The target is translation initiation factor SUI1, and the binder is a helical miniprotein of 81 residues.

Target sequence: MARPNKNMFEMGADFDDGWQSDNKGKEKAAGSKEIKAPEKHQLHFAKEKRRGKVVTIVKPFYLSESELKKLLKQLKSKLGTGGTHKENTLEFQGELQEKLKTALEALGFRFKR

Starting binder sequence: DEEEEESEEDVRRFARYYYRNLYNADREEVRRMIRRTRRRLARIEDEESDRYWRLEWLLKDAREHLLDEFGEEFEEEEEEQ

Backbone model:
């Protein structure tokens, strides 16, 4: 009995507000509270070993705390593994770089080269 | 019956199943998940093991979900079995 997530699709349609006040030179000074559409992200992975266990890290996210928490829950459910967030970063148990990239790209996120 | 050693595979499968269902579970199911996870944790002696690490995170996530979604903190007073 899978929930069809159609309600979340409706929220994504309202992201136009953040773009109107953007004058190219002023964005650096006024854009400190940035929320970006998924396609505007440039994510990268990192890996850490903690007591011999691998943690996969992905950052930076430009989402509200509420949005980041929802994304984290969605990814934990899809991957069947634990995770946590810190500031603009998500961390997951295990070596999950390929699975995370696939899932995040399916949601519209982009990765840094 | 299999009280000797849960394999790492068994714990991994347990955690995977619970994470797939946690955020769609109703209140009673989440409480049941917490109790079962705590019981399994109590049987693991090696707190540095991968098994312990996975269950510890699951327990934390399930307790947070119970509080965030249902407004309840898990209480330990009902350990019947």
């Amino acid at each position: 009995m899978a929930r069809p997530n159609k309600n979340m699709f409706e929220m994504g349609a309202d992201f136009d507000d953040g773009w109107q006040s953007d004058n190219k030179g002023k964005e650096k000074a006024a854009g400190s509270k940035e929320i970006k559409a998924p396609e505007k992200h440039q994510l990268h992975f990192a890996k850490e070993k903690r007591r011999g266990k691998v943690v996969t890290i992905v950052k930076p996210f430009y989402l509200s705390e509420s949005e980041l928490k929802k994304l984290l829950k969605q990814l934990k459910s899809k991957l069947g593994t634990g995770g946590t967030h810190k500031e603009n970063t998500l961390e997951f148990q295990g070596e999950l770089q390929e699975k995370l990239k696939t899932a995040l790209e399916a949601l519209g996120f982009r990765f840094k080269r | 019956d299999e009280e000797e050693e849960e394999s790492e595979e068994d714990v991994r499968r347990f955690a995977r199943y619970y994470y797939r269902n946690l955020y769609n579970a109703d209140r009673e199911e989440v409480r049941r998940m917490i109790r079962r996870t705590r019981r399994r944790l109590a049987r693991i002696e090696d707190e540095e093991s991968d098994r312990y690490w996975r269950l510890e995170w699951l327990l934390k996530d399930a307790r947070e979900h119970l509080l965030d979604e249902f407004g309840e903190e898990f209480e330990e007073e009902e350990e019947e079995q």

The site on the target spans a helix (Lys73, Lys76, Ser77), the following loop (Gly80 to Gly82) and strands bearing Lys53, Val55, Gly83, Thr84 and Gln93. The structures and binding effects here are a prediction model's plausible guesses, not measurements. Each mutant is made from and compared with the reference, the best binder so far, which is initially the starting sequence.

Q: What does Tyr19Val + Ser49Trp do?

A: Predicted affinity falls sharply, so the reference stays. Binder Tyr19, in the first helix, lies against target Lys76 and Gly80 to Gly82, while Ser49, in a binder loop, only grazes target Lys53. The mutant cannot be placed reliably on the target. Losing the broad aromatic ring is a plausible cause, but the added tryptophan may also interfere.

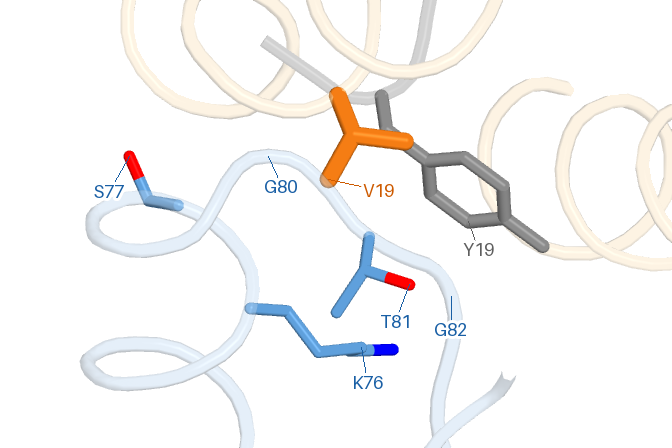
Tyr19Val, with the old side chain in gray, the new one in orange, and target Lys76, Ser77 and Gly80 to Gly82 in blue. Throughout, dashed lines are the polar contacts of just the one model drawn; the description keeps to bonds found in a majority of the models.

Q: How does Glu3Pro + Asp50Glu fare?

A: Predicted affinity increases, and this mutant becomes the reference. Binder position 3, in the opening loop, has no lasting contact either way. Position 50, in the third helix, keeps its negative charge and still only brushes target Lys53, while binder Asp61 stops packing against target Lys76. These contacts do not explain the gain.

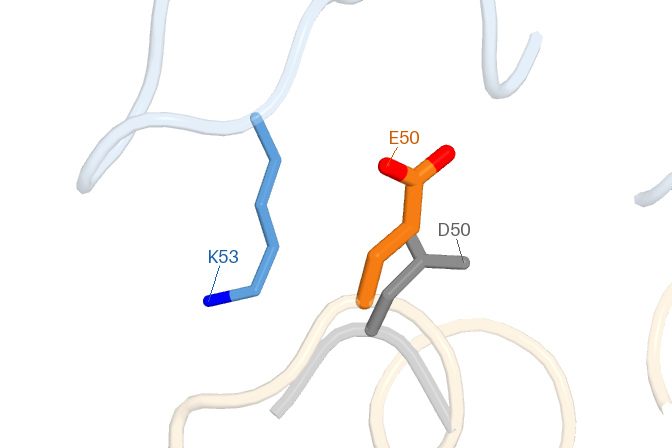
Asp50Glu beside target Lys53.

Q: What follows from Glu9Ala?

A: Predicted affinity is essentially unchanged, and Glu9 is retained. Neither side chain at this first-helix position engages the target, so the charge seems dispensable.

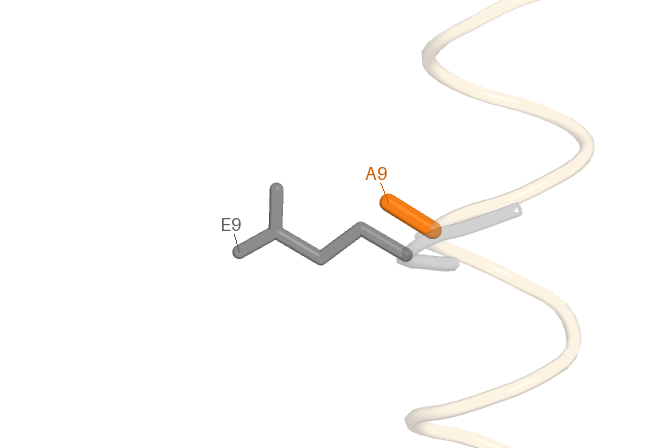
Glu9Ala, with no target residue near enough to draw.

Q: What is the effect of Tyr23Glu + Trp57Thr?

A: The predicted effect is negative, and the pair is dropped. In the binder's first helix, Tyr23 rests on target Lys73 and Lys76 and hydrogen-bonds to the latter; glutamate keeps only the Lys73 contact. In its third helix, Trp57 covers target Gly82 to Thr84 and Gln93; threonine reaches only Gln93, though it adds a hydrogen bond there. Binder Tyr19 also loses a backbone hydrogen bond with target Ser77. Smaller polar groups apparently replace the rings poorly, but neither substitution can be singled out.

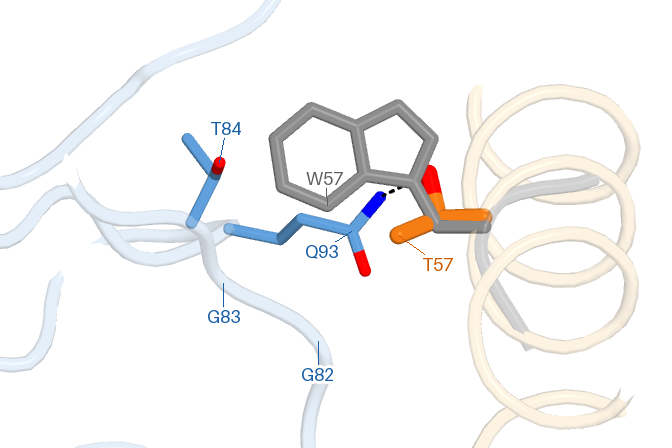
Trp57Thr with target Gly82, Gly83, Thr84 and Gln93.

Q: How does Arg16Val compare?

A: It scores below the reference and is set aside. Both side chains touch target Gly80 from the first helix, but the surroundings change. Binder Tyr19 loses target Gly80, now met by binder Ala15, and trades its hydrogen bond with target Ser77 for packing. Binder Arg12 also approaches target Lys99, another positive charge. That repulsion and the reseated tyrosine may account for the loss.

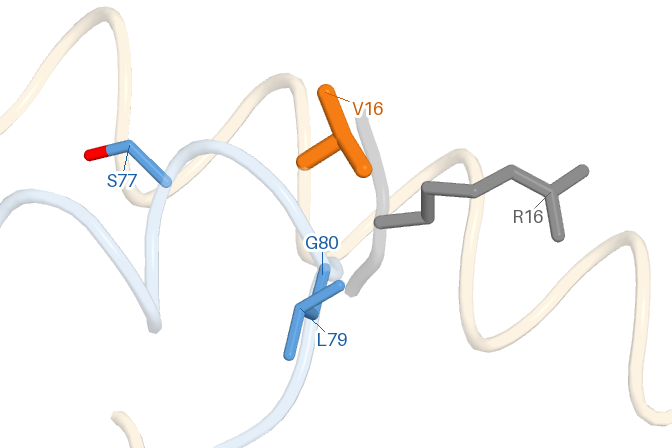
Arg16Val near target Ser77, Leu79 and Gly80.

Q: What happens with Pro3Glu?

A: Predicted affinity holds steady, so Pro3 stays. Neither residue makes a lasting target contact. Because this restores the starting glutamate at no evident cost, the earlier gain probably comes from Asp50Glu.

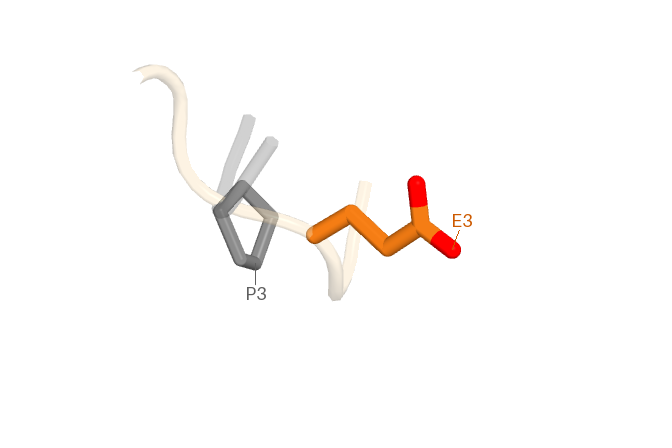
Pro3Glu, with no target residue in drawing range.

Q: What does Lys60Arg do?

A: Predicted affinity rises, making this the new reference. Lysine at this third-helix position finds no steady partner, whereas arginine hydrogen-bonds to the backbone of target Gly83. Both are positive, so the benefit likely lies in arginine's longer reach and its guanidinium group, a good donor to backbone carbonyls. The gain comes despite a lost salt bridge between binder Glu48 and target Arg51.

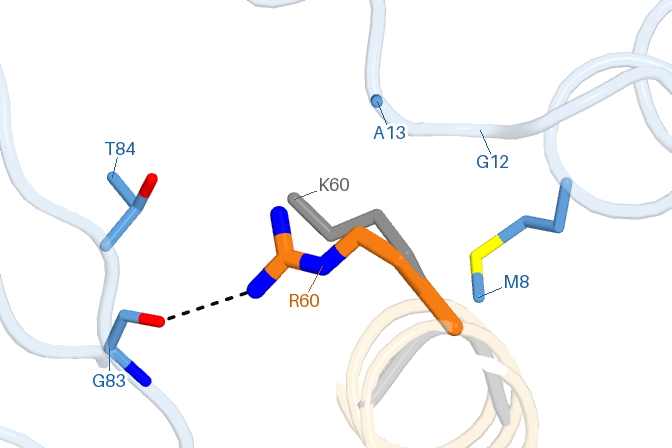
Lys60Arg, with the old binder overlaid on the new pose, near target Met8, Gly12, Ala13, Gly83 and Thr84.

Q: How does Glu47Tyr fare?

A: It scores level with the reference and is not kept. Neither residue at this binder loop position settles against the target, so the ring apparently has nothing to work with.

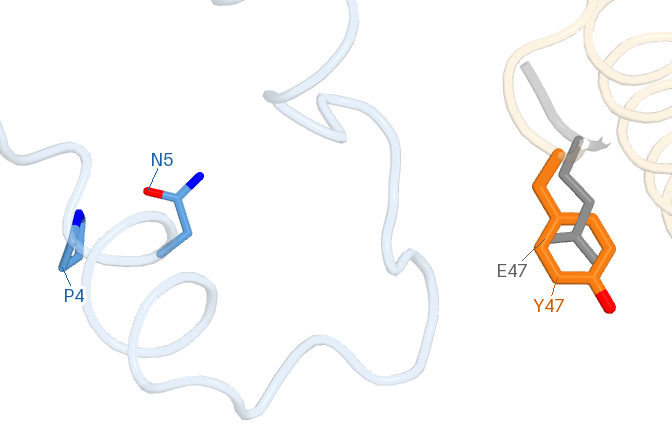
Glu47Tyr with target Pro4 and Asn5.

Q: What comes of Arg60Ala?

A: Predicted affinity decreases, and Arg60 stays. Alanine's methyl group cannot make the hydrogen bond to the target's Gly83 backbone, which supports the idea that this bond matters.

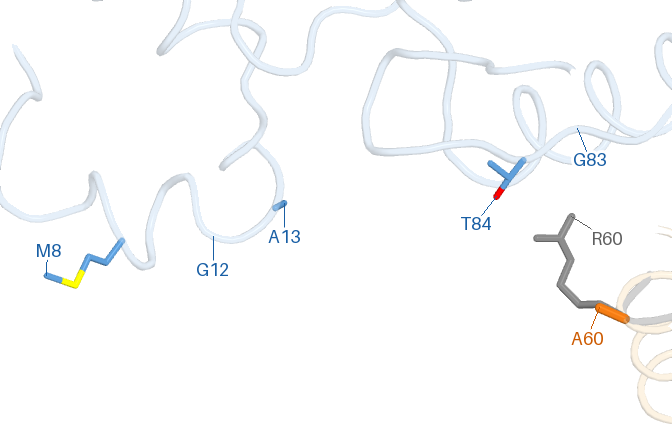
Arg60Ala with target Met8, Gly12, Ala13, Gly83 and Thr84.

Q: What about Tyr19Ile + Arg63Met?

A: The pair is expected to reduce affinity and is discarded. Isoleucine at binder position 19 still meets target Lys76, Gly80 and Thr81 but misses Gly82. Binder Arg54 loses a hydrogen bond to target Thr81, while binder Asp61 regains packing on target Lys76. Position 63, in the binder's third helix, has no stable contact before or after, so the shorter, branched Ile19 is the likelier cause, though it is not tested alone.

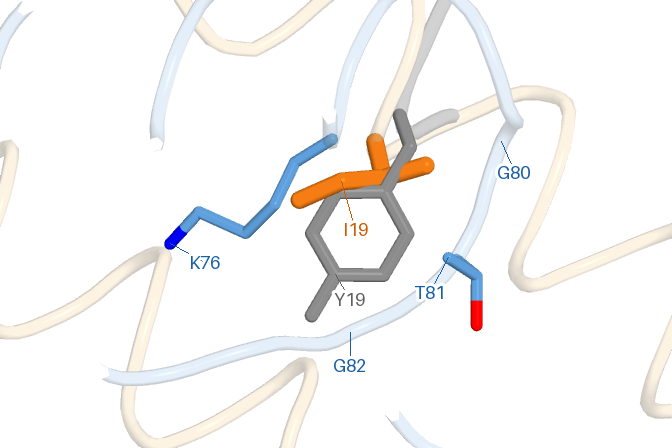
Tyr19Ile with target Lys76, Gly80, Thr81 and Gly82.

Q: How does Arg20His + Arg35Ile compare?

A: The predicted effect is neutral, and the reference stands. Binder Arg20, in the first helix, only skims target Ser77, whereas histidine hydrogen-bonds to its backbone. Position 35, in the binder's second helix, stays unengaged. Binder Glu48 recovers its salt bridge with target Arg51, but binder Arg54 loses its bond to target Thr81, so gains and losses may cancel.

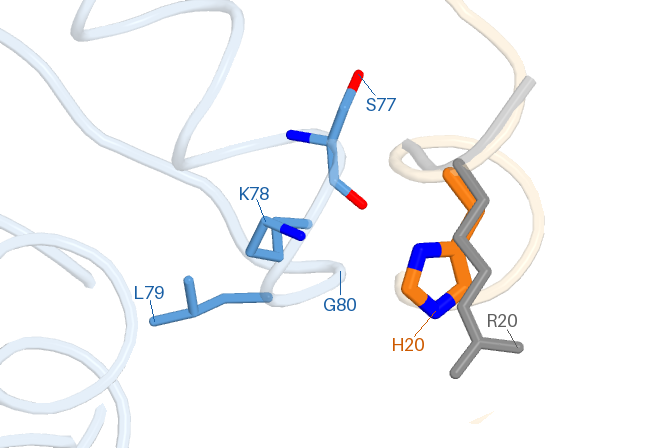
Arg20His alongside target Ser77 to Gly80.

Q: What is the effect of Glu56Ser + Arg60Ile?

A: Predicted affinity falls steeply, and neither substitution is kept. Binder position 56, in the third helix, has no steady target partner in either form, and isoleucine at 60 forfeits the bond to target Gly83. The binder shifts, its Trp57 leaving target Thr84 and its Asp61 settling against target Lys76. The shift may explain why this costs more than Arg60Ala, although Glu56Ser could contribute.

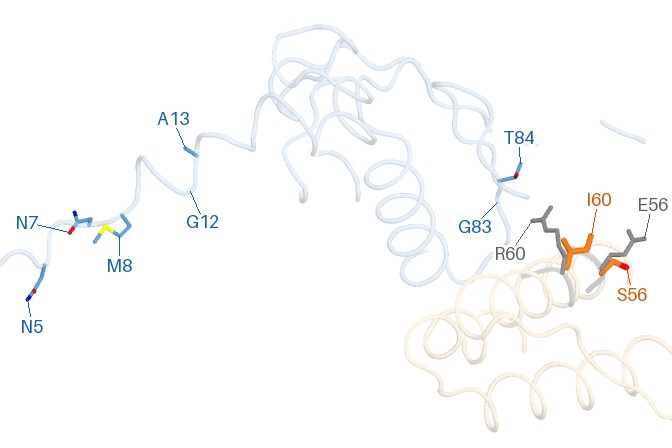
Glu56Ser + Arg60Ile with target residues including Met8, Gly83 and Thr84.

Q: What happens with Arg16Lys + Tyr19Trp?

A: Predicted affinity decreases, leaving the reference in place. Both substitutions are conservative: lysine still touches target Gly80, and tryptophan covers the same target residues as tyrosine. However, binder Arg54 loses its hydrogen bond to target Thr81. Exact shape may matter around this target loop, though the two effects cannot be separated.

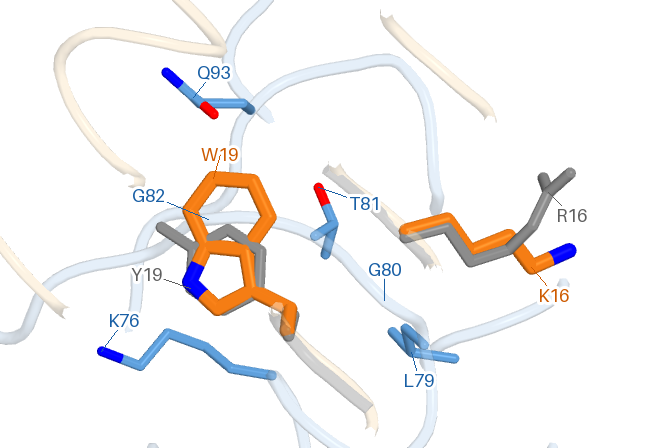
Arg16Lys + Tyr19Trp with target Lys76, Leu79 to Gly82 and Gln93.

Q: What does Arg60His do?

A: It scores far below the reference and is rejected. The hydrogen bond to target Gly83 disappears and the binder moves on the target. Histidine is shorter than arginine and mostly uncharged. Since alanine loses the same bond at less cost, bulk near the binder's backbone may be an added problem, which would also fit the isoleucine mutant.

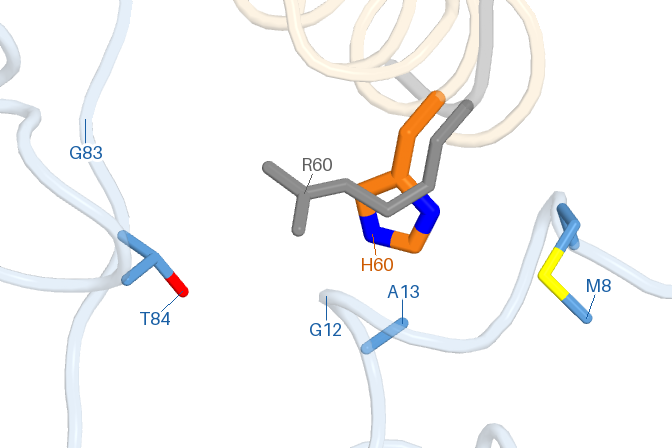
Arg60His with target Met8, Gly12, Ala13, Gly83 and Thr84.

Q: How does Glu76Ile fare?

A: Predicted affinity stays about the same, and Glu76 remains. This position lies in the binder's acidic tail, where neither side chain holds on to the target.

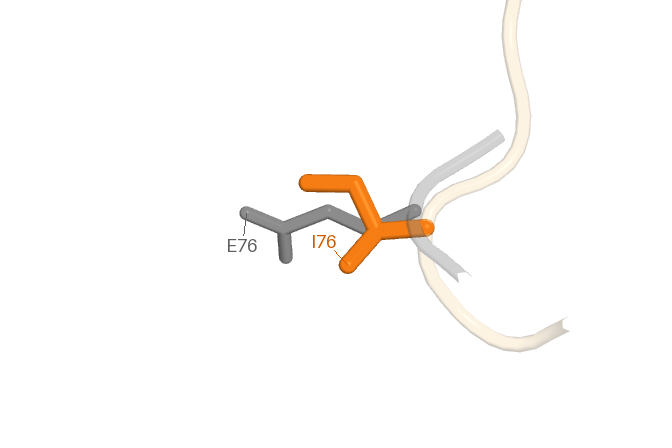
Glu76Ile, with the old binder overlaid on the new pose and no target residue close enough to show.

Q: What follows from Arg63Lys?

A: No real change in affinity is predicted, so Arg63 is retained. The positive charge is preserved, and neither residue has a steady target partner. Unlike binder position 60, this spot seems to make no use of arginine's extra reach.

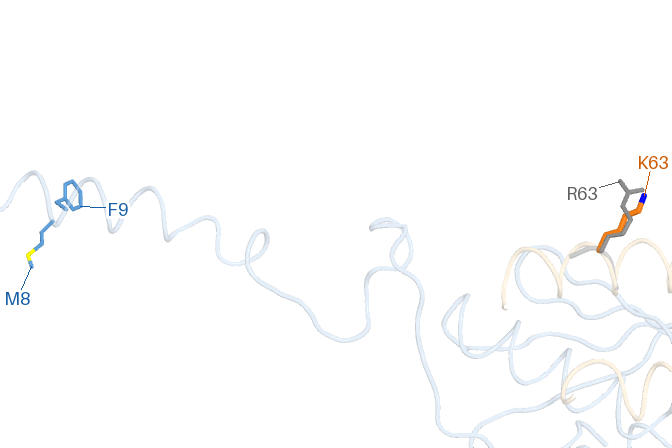
Arg63Lys near target Met8 and Phe9.

The best design overall carries Glu3Pro + Asp50Glu + Lys60Arg. Its predicted affinity is far above that of the starting binder, and its interface is modelled with confidence.

Final binder sequence: DEPEEESEEDVRRFARYYYRNLYNADREEVRRMIRRTRRRLARIEDEESERYWRLEWLLRDAREHLLDEFGEEFEEEEEEQ

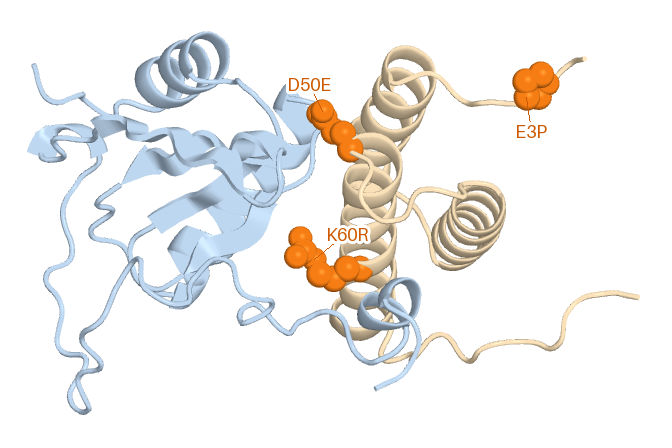
The final complex, with the target in pale blue, the binder in pale orange and the side chains that differ from the start as orange spheres.

The predictions favor a binder that lays aromatic rings over the target's glycine-rich stretch and nearby lysines, where exposed backbone and long aliphatic chains suit flat side chains. From the binder's first helix, Tyr19 covers target Lys76 and Gly80 to Gly82, Tyr23 meets target Lys73 and Lys76, and Arg16 rests on target Gly80. From its third helix, Trp57 spans target Gly82 to Thr84 and Gln93, and Trp53 sits against target Lys53, Val55 and Gln93.

Polar contacts surround these rings. The best supported is arginine at binder position 60, reaching the target's Gly83 backbone. Binder Glu48 and Asp61 form salt bridges with target Lys53 and Lys76, respectively, and binder Arg54 hydrogen-bonds to target Thr81, although these binder residues, like Trp53, are untested by substitution. Glutamate appears preferable to aspartate at binder position 50, for reasons the contacts leave open.

Substitutions at binder positions 3, 9, 47, 63 and 76, and the pair at 20 and 35, make little predicted difference. The predictions favor keeping Arg16, Tyr19, Tyr23 and Trp57, with the caveat that the evidence for the rings comes from paired substitutions. Above all, they favor avoiding short, branched or ring-shaped replacements for Arg60.